# Shaping a minibinder for a yippee-like protein

The starting design is a 72-residue minibinder that lays two helices across a surface made mostly of loops on its target, Protein yippee-like from Mesangiospermae.

Starting design: QNLLEEAERMMEDFYAYMDEMQARFVERFEARGGGSEEEFKKEFQEMDAQLEKEYAEFKKRLKERRKAKAAQ

Target: MGRLFVITLEGSIYKCKHCQTHFSLADHIISKSFHCSHGRAYLFDKVVNVTVGAKEERMMMTGMHTVVDIFCVGCGSIVGWKYEAAHDKSQKYKEGKFILERFKVAGPDGSLYTVSHDDELGSDDEP

Helix 1 runs past target His35, Phe34 and Ser90, helix 2 follows the target loop from Ile29 to Ser33, and both reach target Tyr93. All structures and binding effects here come from computation, not from experiment. Each round mutates the current lead, the best design so far, and mutations carry forward only when the lead changes.

## Round 1

Binder Met11 has no steady contact, and Lys59 grazes target Asp124. What do Met11 to Ile and Lys59 to Met do?

Result: The ranking is about level. Ile11 brushes target His117 and Met59 rests on target Glu120, apparently adding little.

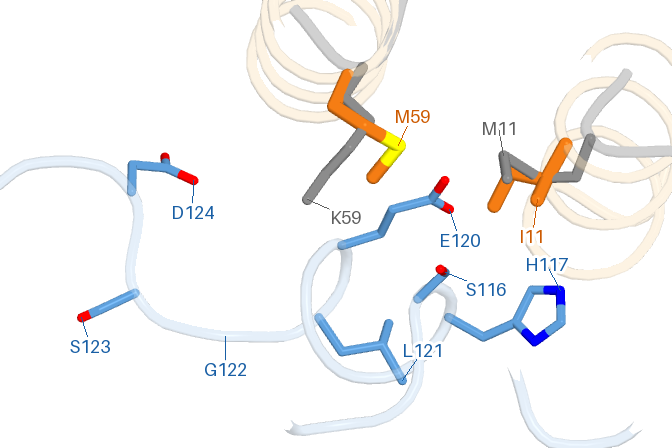
Met11 to Ile and Lys59 to Met, with old side chains gray, new ones orange, and target residues including His117 and Glu120 blue. These views use one predicted model apiece and draw its polar contacts as dashes; a bond that most other predictions lack is treated as absent in the text.

## Round 2

Binder Leu4 skims target Leu121, while Met18 lies against target Ser33. How do Leu4 to Lys and Met18 to Glu fare?

Result: The design ranks far better and becomes the current lead. Glu18 forms a salt bridge with target Arg40, which binder Glu52 gives up, while Lys4 only grazes target Glu120. A better-placed charge pair is the likely reason, though neither mutation is tested alone.

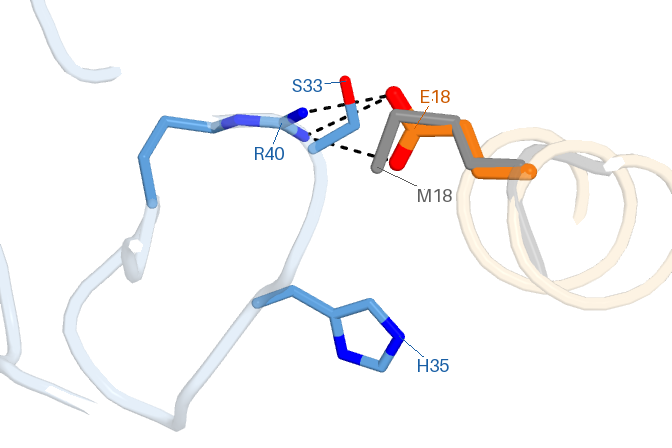
Met18 to Glu, with target Ser33, His35 and Arg40.

## Round 3

Binder Asp48 hydrogen-bonds along target Ser31 to Ser33. Val26 meets target Ser90 and Tyr93, Tyr55 target Arg40, and Leu62 target Leu121. What follows from Val26 to Trp, Asp48 to Tyr, Tyr55 to Glu and Leu62 to Met?

Result: This variant ranks far worse and cannot be placed reliably. Larger rings may crowd the interface, but no single mutation can be blamed.

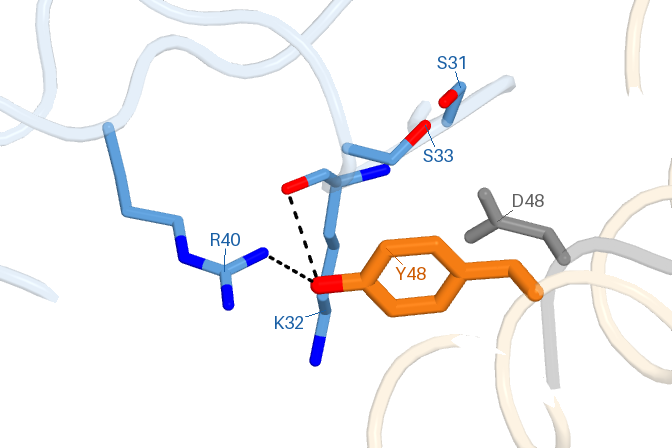
Asp48 to Tyr, with target Ser31, Lys32 and Ser33.

## Round 4

Near binder Asp48 and its hydrogen bonds, Glu52 leans on target Lys32. What about Asp48 to Gln with Glu52 to Asp?

Result: The pair is predicted to impair binding greatly. Gln48 still bonds to target Ser31 and Ser33 but loses the backbone bonds, and Asp52 hardly reaches the loop. Binder Gln22, Phe44 and Leu51 also lose packing, suggesting a disturbed fit.

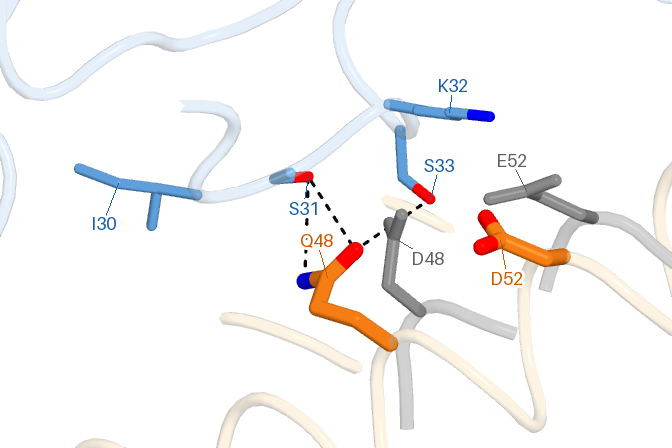
Asp48 to Gln and Glu52 to Asp, with target Ile30 through Ser33.

## Round 5

Binder Lys41 bonds to the backbone of target Asp27 and pairs with target Asp45. Binder Leu51, Tyr55 and Leu62 touch target Ser33, Arg40 and Leu121, respectively. Where do Lys41 to Gly, Leu51 to Glu, Tyr55 to His and Leu62 to Phe leave us?

Result: The ranking is far worse, with no dependable pose. Glycine cannot keep the salt bridge, one possible cause among several.

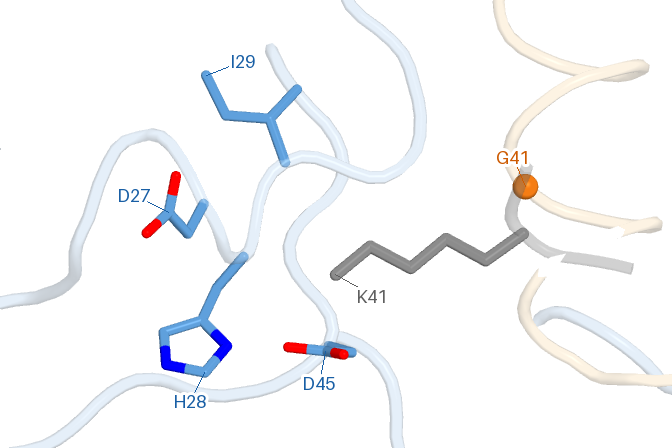
Lys41 to Gly, with target Asp27 and Asp45.

## Round 6

Binder Gln45 bonds to the backbone of target Ile29, and Lys63 lacks a steady partner. What happens with Gln45 to Arg and Lys63 to Arg?

Result: Predicted binding is essentially unchanged. Arg45, also a hydrogen-bond donor, keeps the bond and adds packing against target Ile30, while Arg63 stays free.

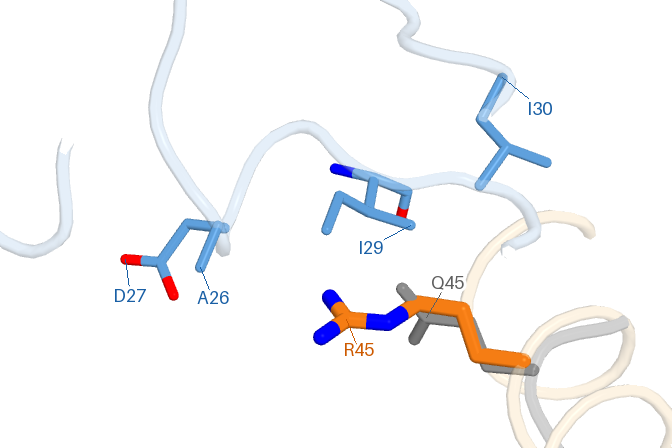
Gln45 to Arg, with target Ile29 and Ile30.

## Round 7

Binder Glu12 grazes target Met61, Tyr15 covers target His35 and Met61, Glu18 pairs with target Arg40, and Leu51 meets target Ser33. How do Glu12 to Leu, Tyr15 to Glu, Glu18 to Val and Leu51 to Lys compare?

Result: They rank far worse, and the binder's placement is uncertain. Removing both the aromatic ring and the salt bridge plausibly contributes.

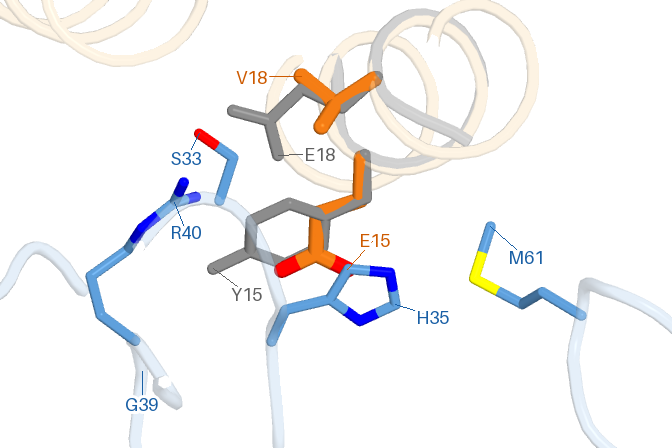
Tyr15 to Glu and Glu18 to Val, laid onto the earlier design's pose, with target His35, Arg40 and Met61.

## Round 8

Binder Ala7 makes no steady contact, and Gln45 holds the backbone of target Ile29. What if Ala7 to Leu accompanies Gln45 to Arg?

Result: The design ranks about the same. Leu7 finds no partner, and Arg45 lies against target Ile30 without the backbone bond, so that bond seems replaceable.

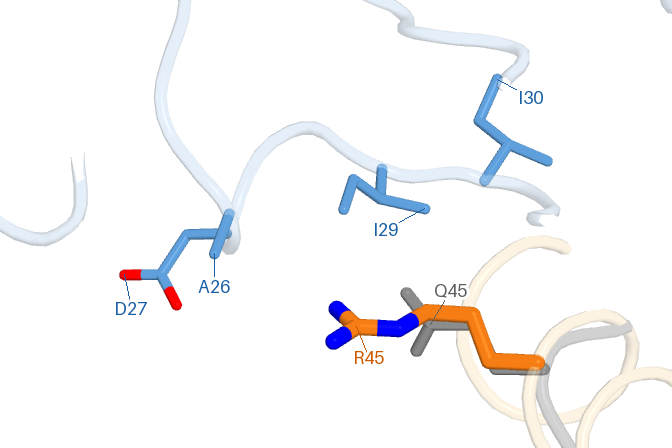
Gln45 to Arg, with target Asp27, Ile29 and Ile30.

## Round 9

Binder Tyr15 and Asp19 both engage target His35, Gln22 meets target Ser33 and Phe34, and Tyr55 rests on target Arg40. What comes of Tyr15 to Ser, Asp19 to Glu, Gln22 to Asp and Tyr55 to Trp?

Result: Binding is predicted to be severely impaired, and no clear pose emerges. The shorter side chains at 15 and 22 may fall short of their partners.

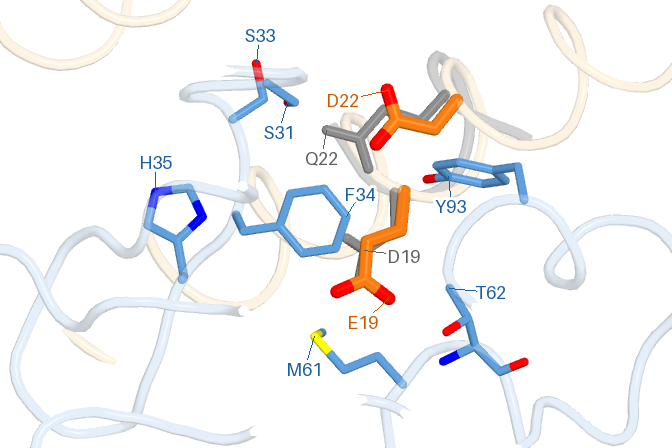
Asp19 to Glu and Gln22 to Asp, with target Ser33, Phe34 and His35.

## Round 10

Binder Glu12 brushes target Met61, and Ala23 skims target Ser90 and Gln91. Binder Ala7 and Lys63 lack steady contacts. What do Ala7 to Leu, Glu12 to Met, Ala23 to Ile and Lys63 to Arg do together?

Result: The design ranks better and becomes the current lead. Met12 settles against target Met61, Ile23 remains a glancing contact, and Leu7 and Arg63 stay free. Binder Asp19 loses its bond to target His35. Nonpolar packing between the methionines may explain the gain, though it is not isolated.

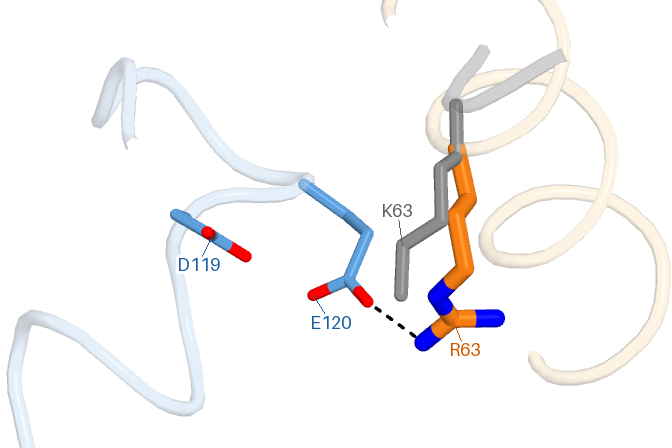
Lys63 to Arg, with target Asp119 and Glu120.

## Round 11

Binder Tyr15 spans target His35 and Met61, while Val26 sits against target Ser90 and Tyr93. How does the interface take Tyr15 to Val and Val26 to Trp?

Result: The pair ranks far worse. Val15 keeps target His35 but loses target Met61, and Trp26 keeps the same partners. Lost reach at 15 or excess bulk at 26 could be responsible.

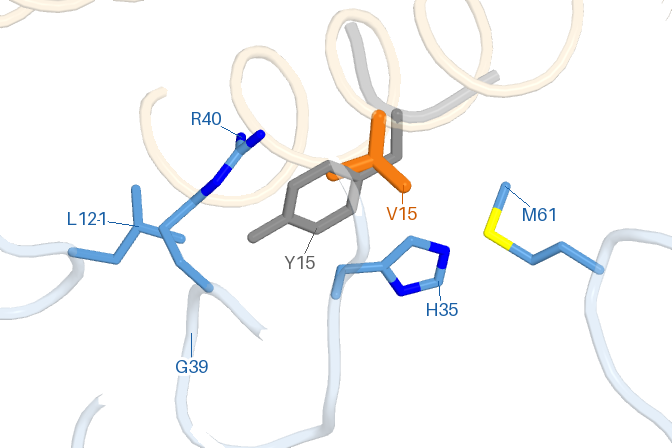
Tyr15 to Val, with target His35 and Met61.

## Round 12

Binder Leu3 has no steady contact, while Asp48 bonds to target Ser31, Ser33 and the Lys32 backbone. What would you expect from Leu3 to Lys and Asp48 to Thr?

Result: The mutations are predicted to impair binding. Lys3 stays free, Thr48 only skims the loop, and helix 1 gains some contacts while losing others. Threonine probably cannot reproduce the carboxylate's hydrogen bonds.

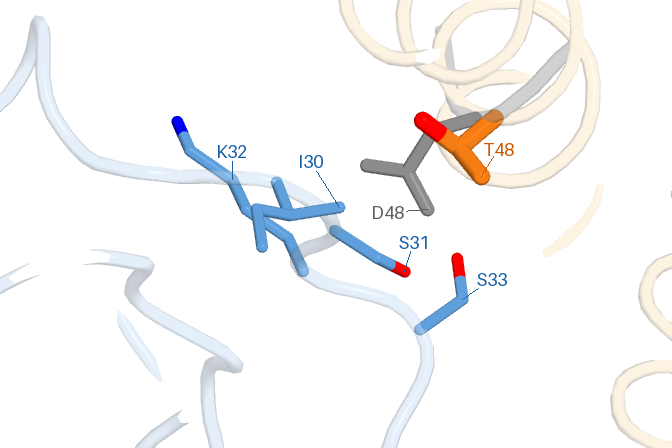
Asp48 to Thr, with target Ile30 through Ser33.

## Round 13

Binder Glu18 and Lys41 form salt bridges with target Arg40 and Asp45, respectively. Binder Glu30 grazes target Lys89, and Arg66 skims target Leu121 through Asp124. What about Glu18 to Asn, Glu30 to His, Lys41 to Thr and Arg66 to Val?

Result: The variant ranks far worse. Asn18 only brushes target Ser33 and Arg40, and the other new residues make no lasting contact. Losing the salt bridges likely outweighs a backbone bond gained by binder Asp48.

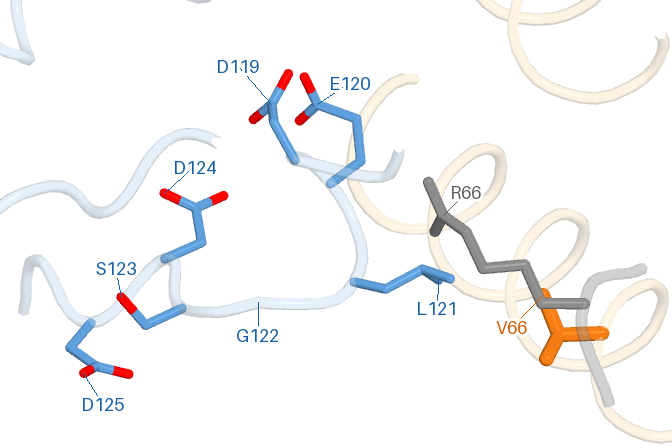
Arg66 to Val, with target Leu121 through Asp124.

## Round 14

Binder Met11 now rests on target Leu121, Ala16 grazes target Met61, Val26 meets target Ser90 and Tyr93, and Gln45 bonds to target Ile29. How do Met11 to Trp, Ala16 to Met, Val26 to Arg and Gln45 to Val fare?

Result: They rank far worse, without a trustworthy pose. Crowding at 26 would fit rounds 3 and 11, but that position never changes alone.

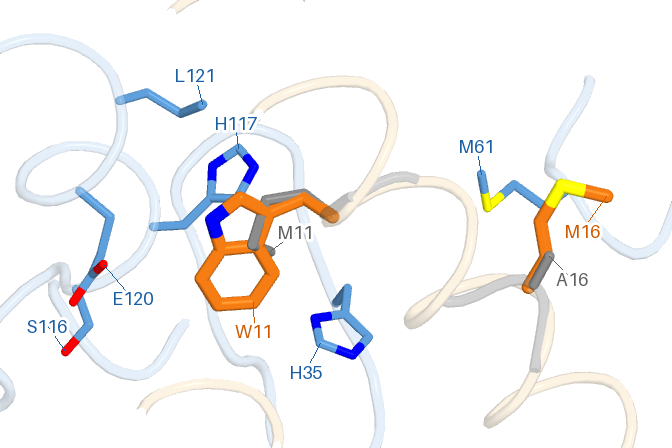
Met11 to Trp and Ala16 to Met, with target Met61 and Leu121.

## Round 15

Binder Gln22 bonds to the backbone of target Ser33 and lies against target Phe34, while Lys59 has no steady partner. What follows from Gln22 to Trp and Lys59 to His?

Result: These are predicted to impair binding sharply, leaving the pose unresolved. Tryptophan may be too bulky where glutamine's slim amide reaches the backbone.

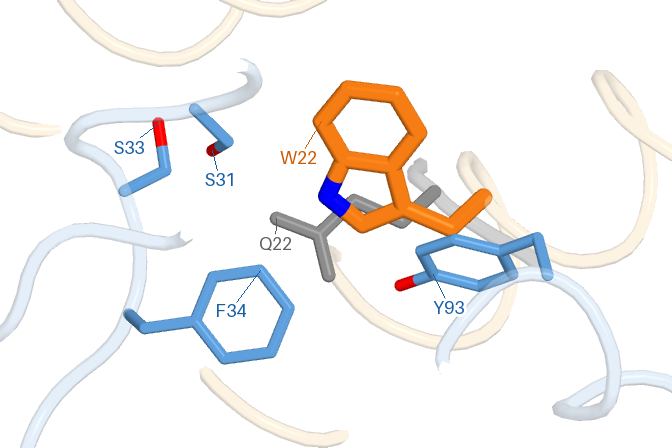
Gln22 to Trp, with target Ser33 and Phe34.

## Round 16

Binder Phe44 nestles among target Ile30, Ser31 and Tyr93, whereas Ala70 makes no steady contact. What do Phe44 to Asn and Ala70 to Ser change?

Result: The ranking is far worse. Asn44 bonds to the backbone of target Ile30, Ser70 stays free, and binder Tyr15 and Gln22 lose some original contacts. New hydrogen bonds here and elsewhere apparently cannot replace the ring's packing.

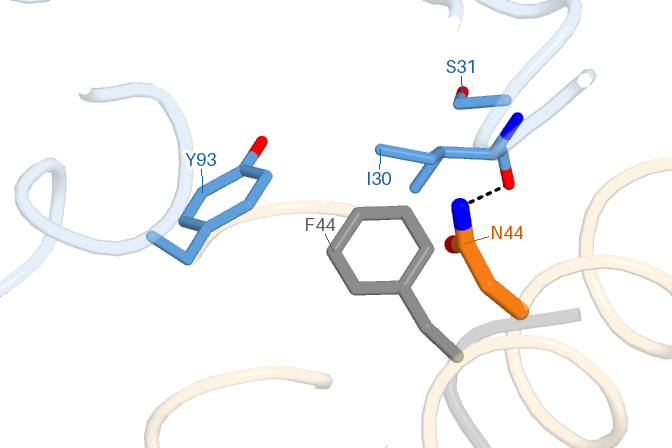
Phe44 to Asn, with target Ile30, Ser31 and Tyr93.

## Round 17

Binder Tyr55 lies against target Arg40 and Leu121, and Leu62 brushes the latter. Where do Tyr55 to Trp and Leu62 to Arg rank?

Result: They rank about level with the current lead. Trp55 keeps target Arg40, Arg62 has no steady contact, and binder Lys59 gains a salt bridge with target Asp125. Either ring seems acceptable at 55, which points toward helix 1 as the trouble in round 9.

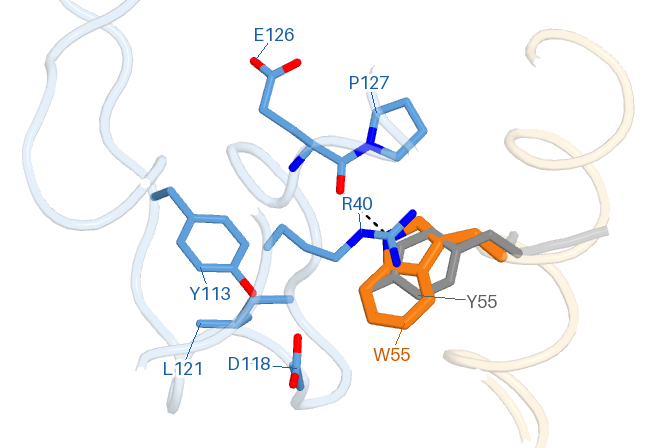
Tyr55 to Trp, with target Arg40 and Leu121.

## What this target wants

The best design comes from round 10 and ranks far better than the start, with a confidently predicted interface. It carries Leu4 to Lys, Ala7 to Leu, Glu12 to Met, Met18 to Glu, Ala23 to Ile and Lys63 to Arg.

Final design: QNLKEELERMMMDFYAYEDEMQIRFVERFEARGGGSEEEFKKEFQEMDAQLEKEYAEFKKRLRERRKAKAAQ

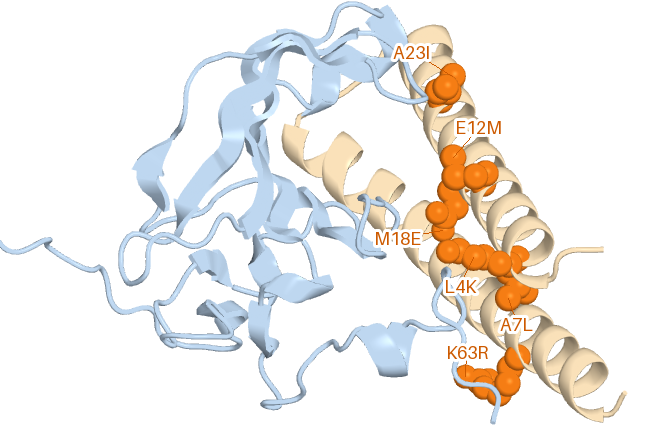
The final complex, with the target pale blue, the binder pale orange and side chains that differ from the start as orange spheres.

Because the mutations come in groups, each preference is an inference. Among polar contacts, the predictions favor binder Asp48, a short carboxylate facing the target's Ser31 to Ser33 loop, and binder Gln22, an amide reaching that loop's backbone. They also favor complementary charges, with Glu18 opposite target Arg40 and Lys41 opposite target Asp45.

For packing, they favor aromatic rings: Tyr15 on target His35 and Met61, Phe44 on target Ile30 and Tyr93, and Tyr or Trp at 55 on target Arg40. Nonpolar Met12 appears to suit target Met61, and compact Val26 target Tyr93, while binder position 45 accepts Gln or Arg. The predictions disfavor designs that add bulk at binder positions 22 or 26, remove the rings at 15 or 44, drop the charges at 18 and 41, or replace Asp48.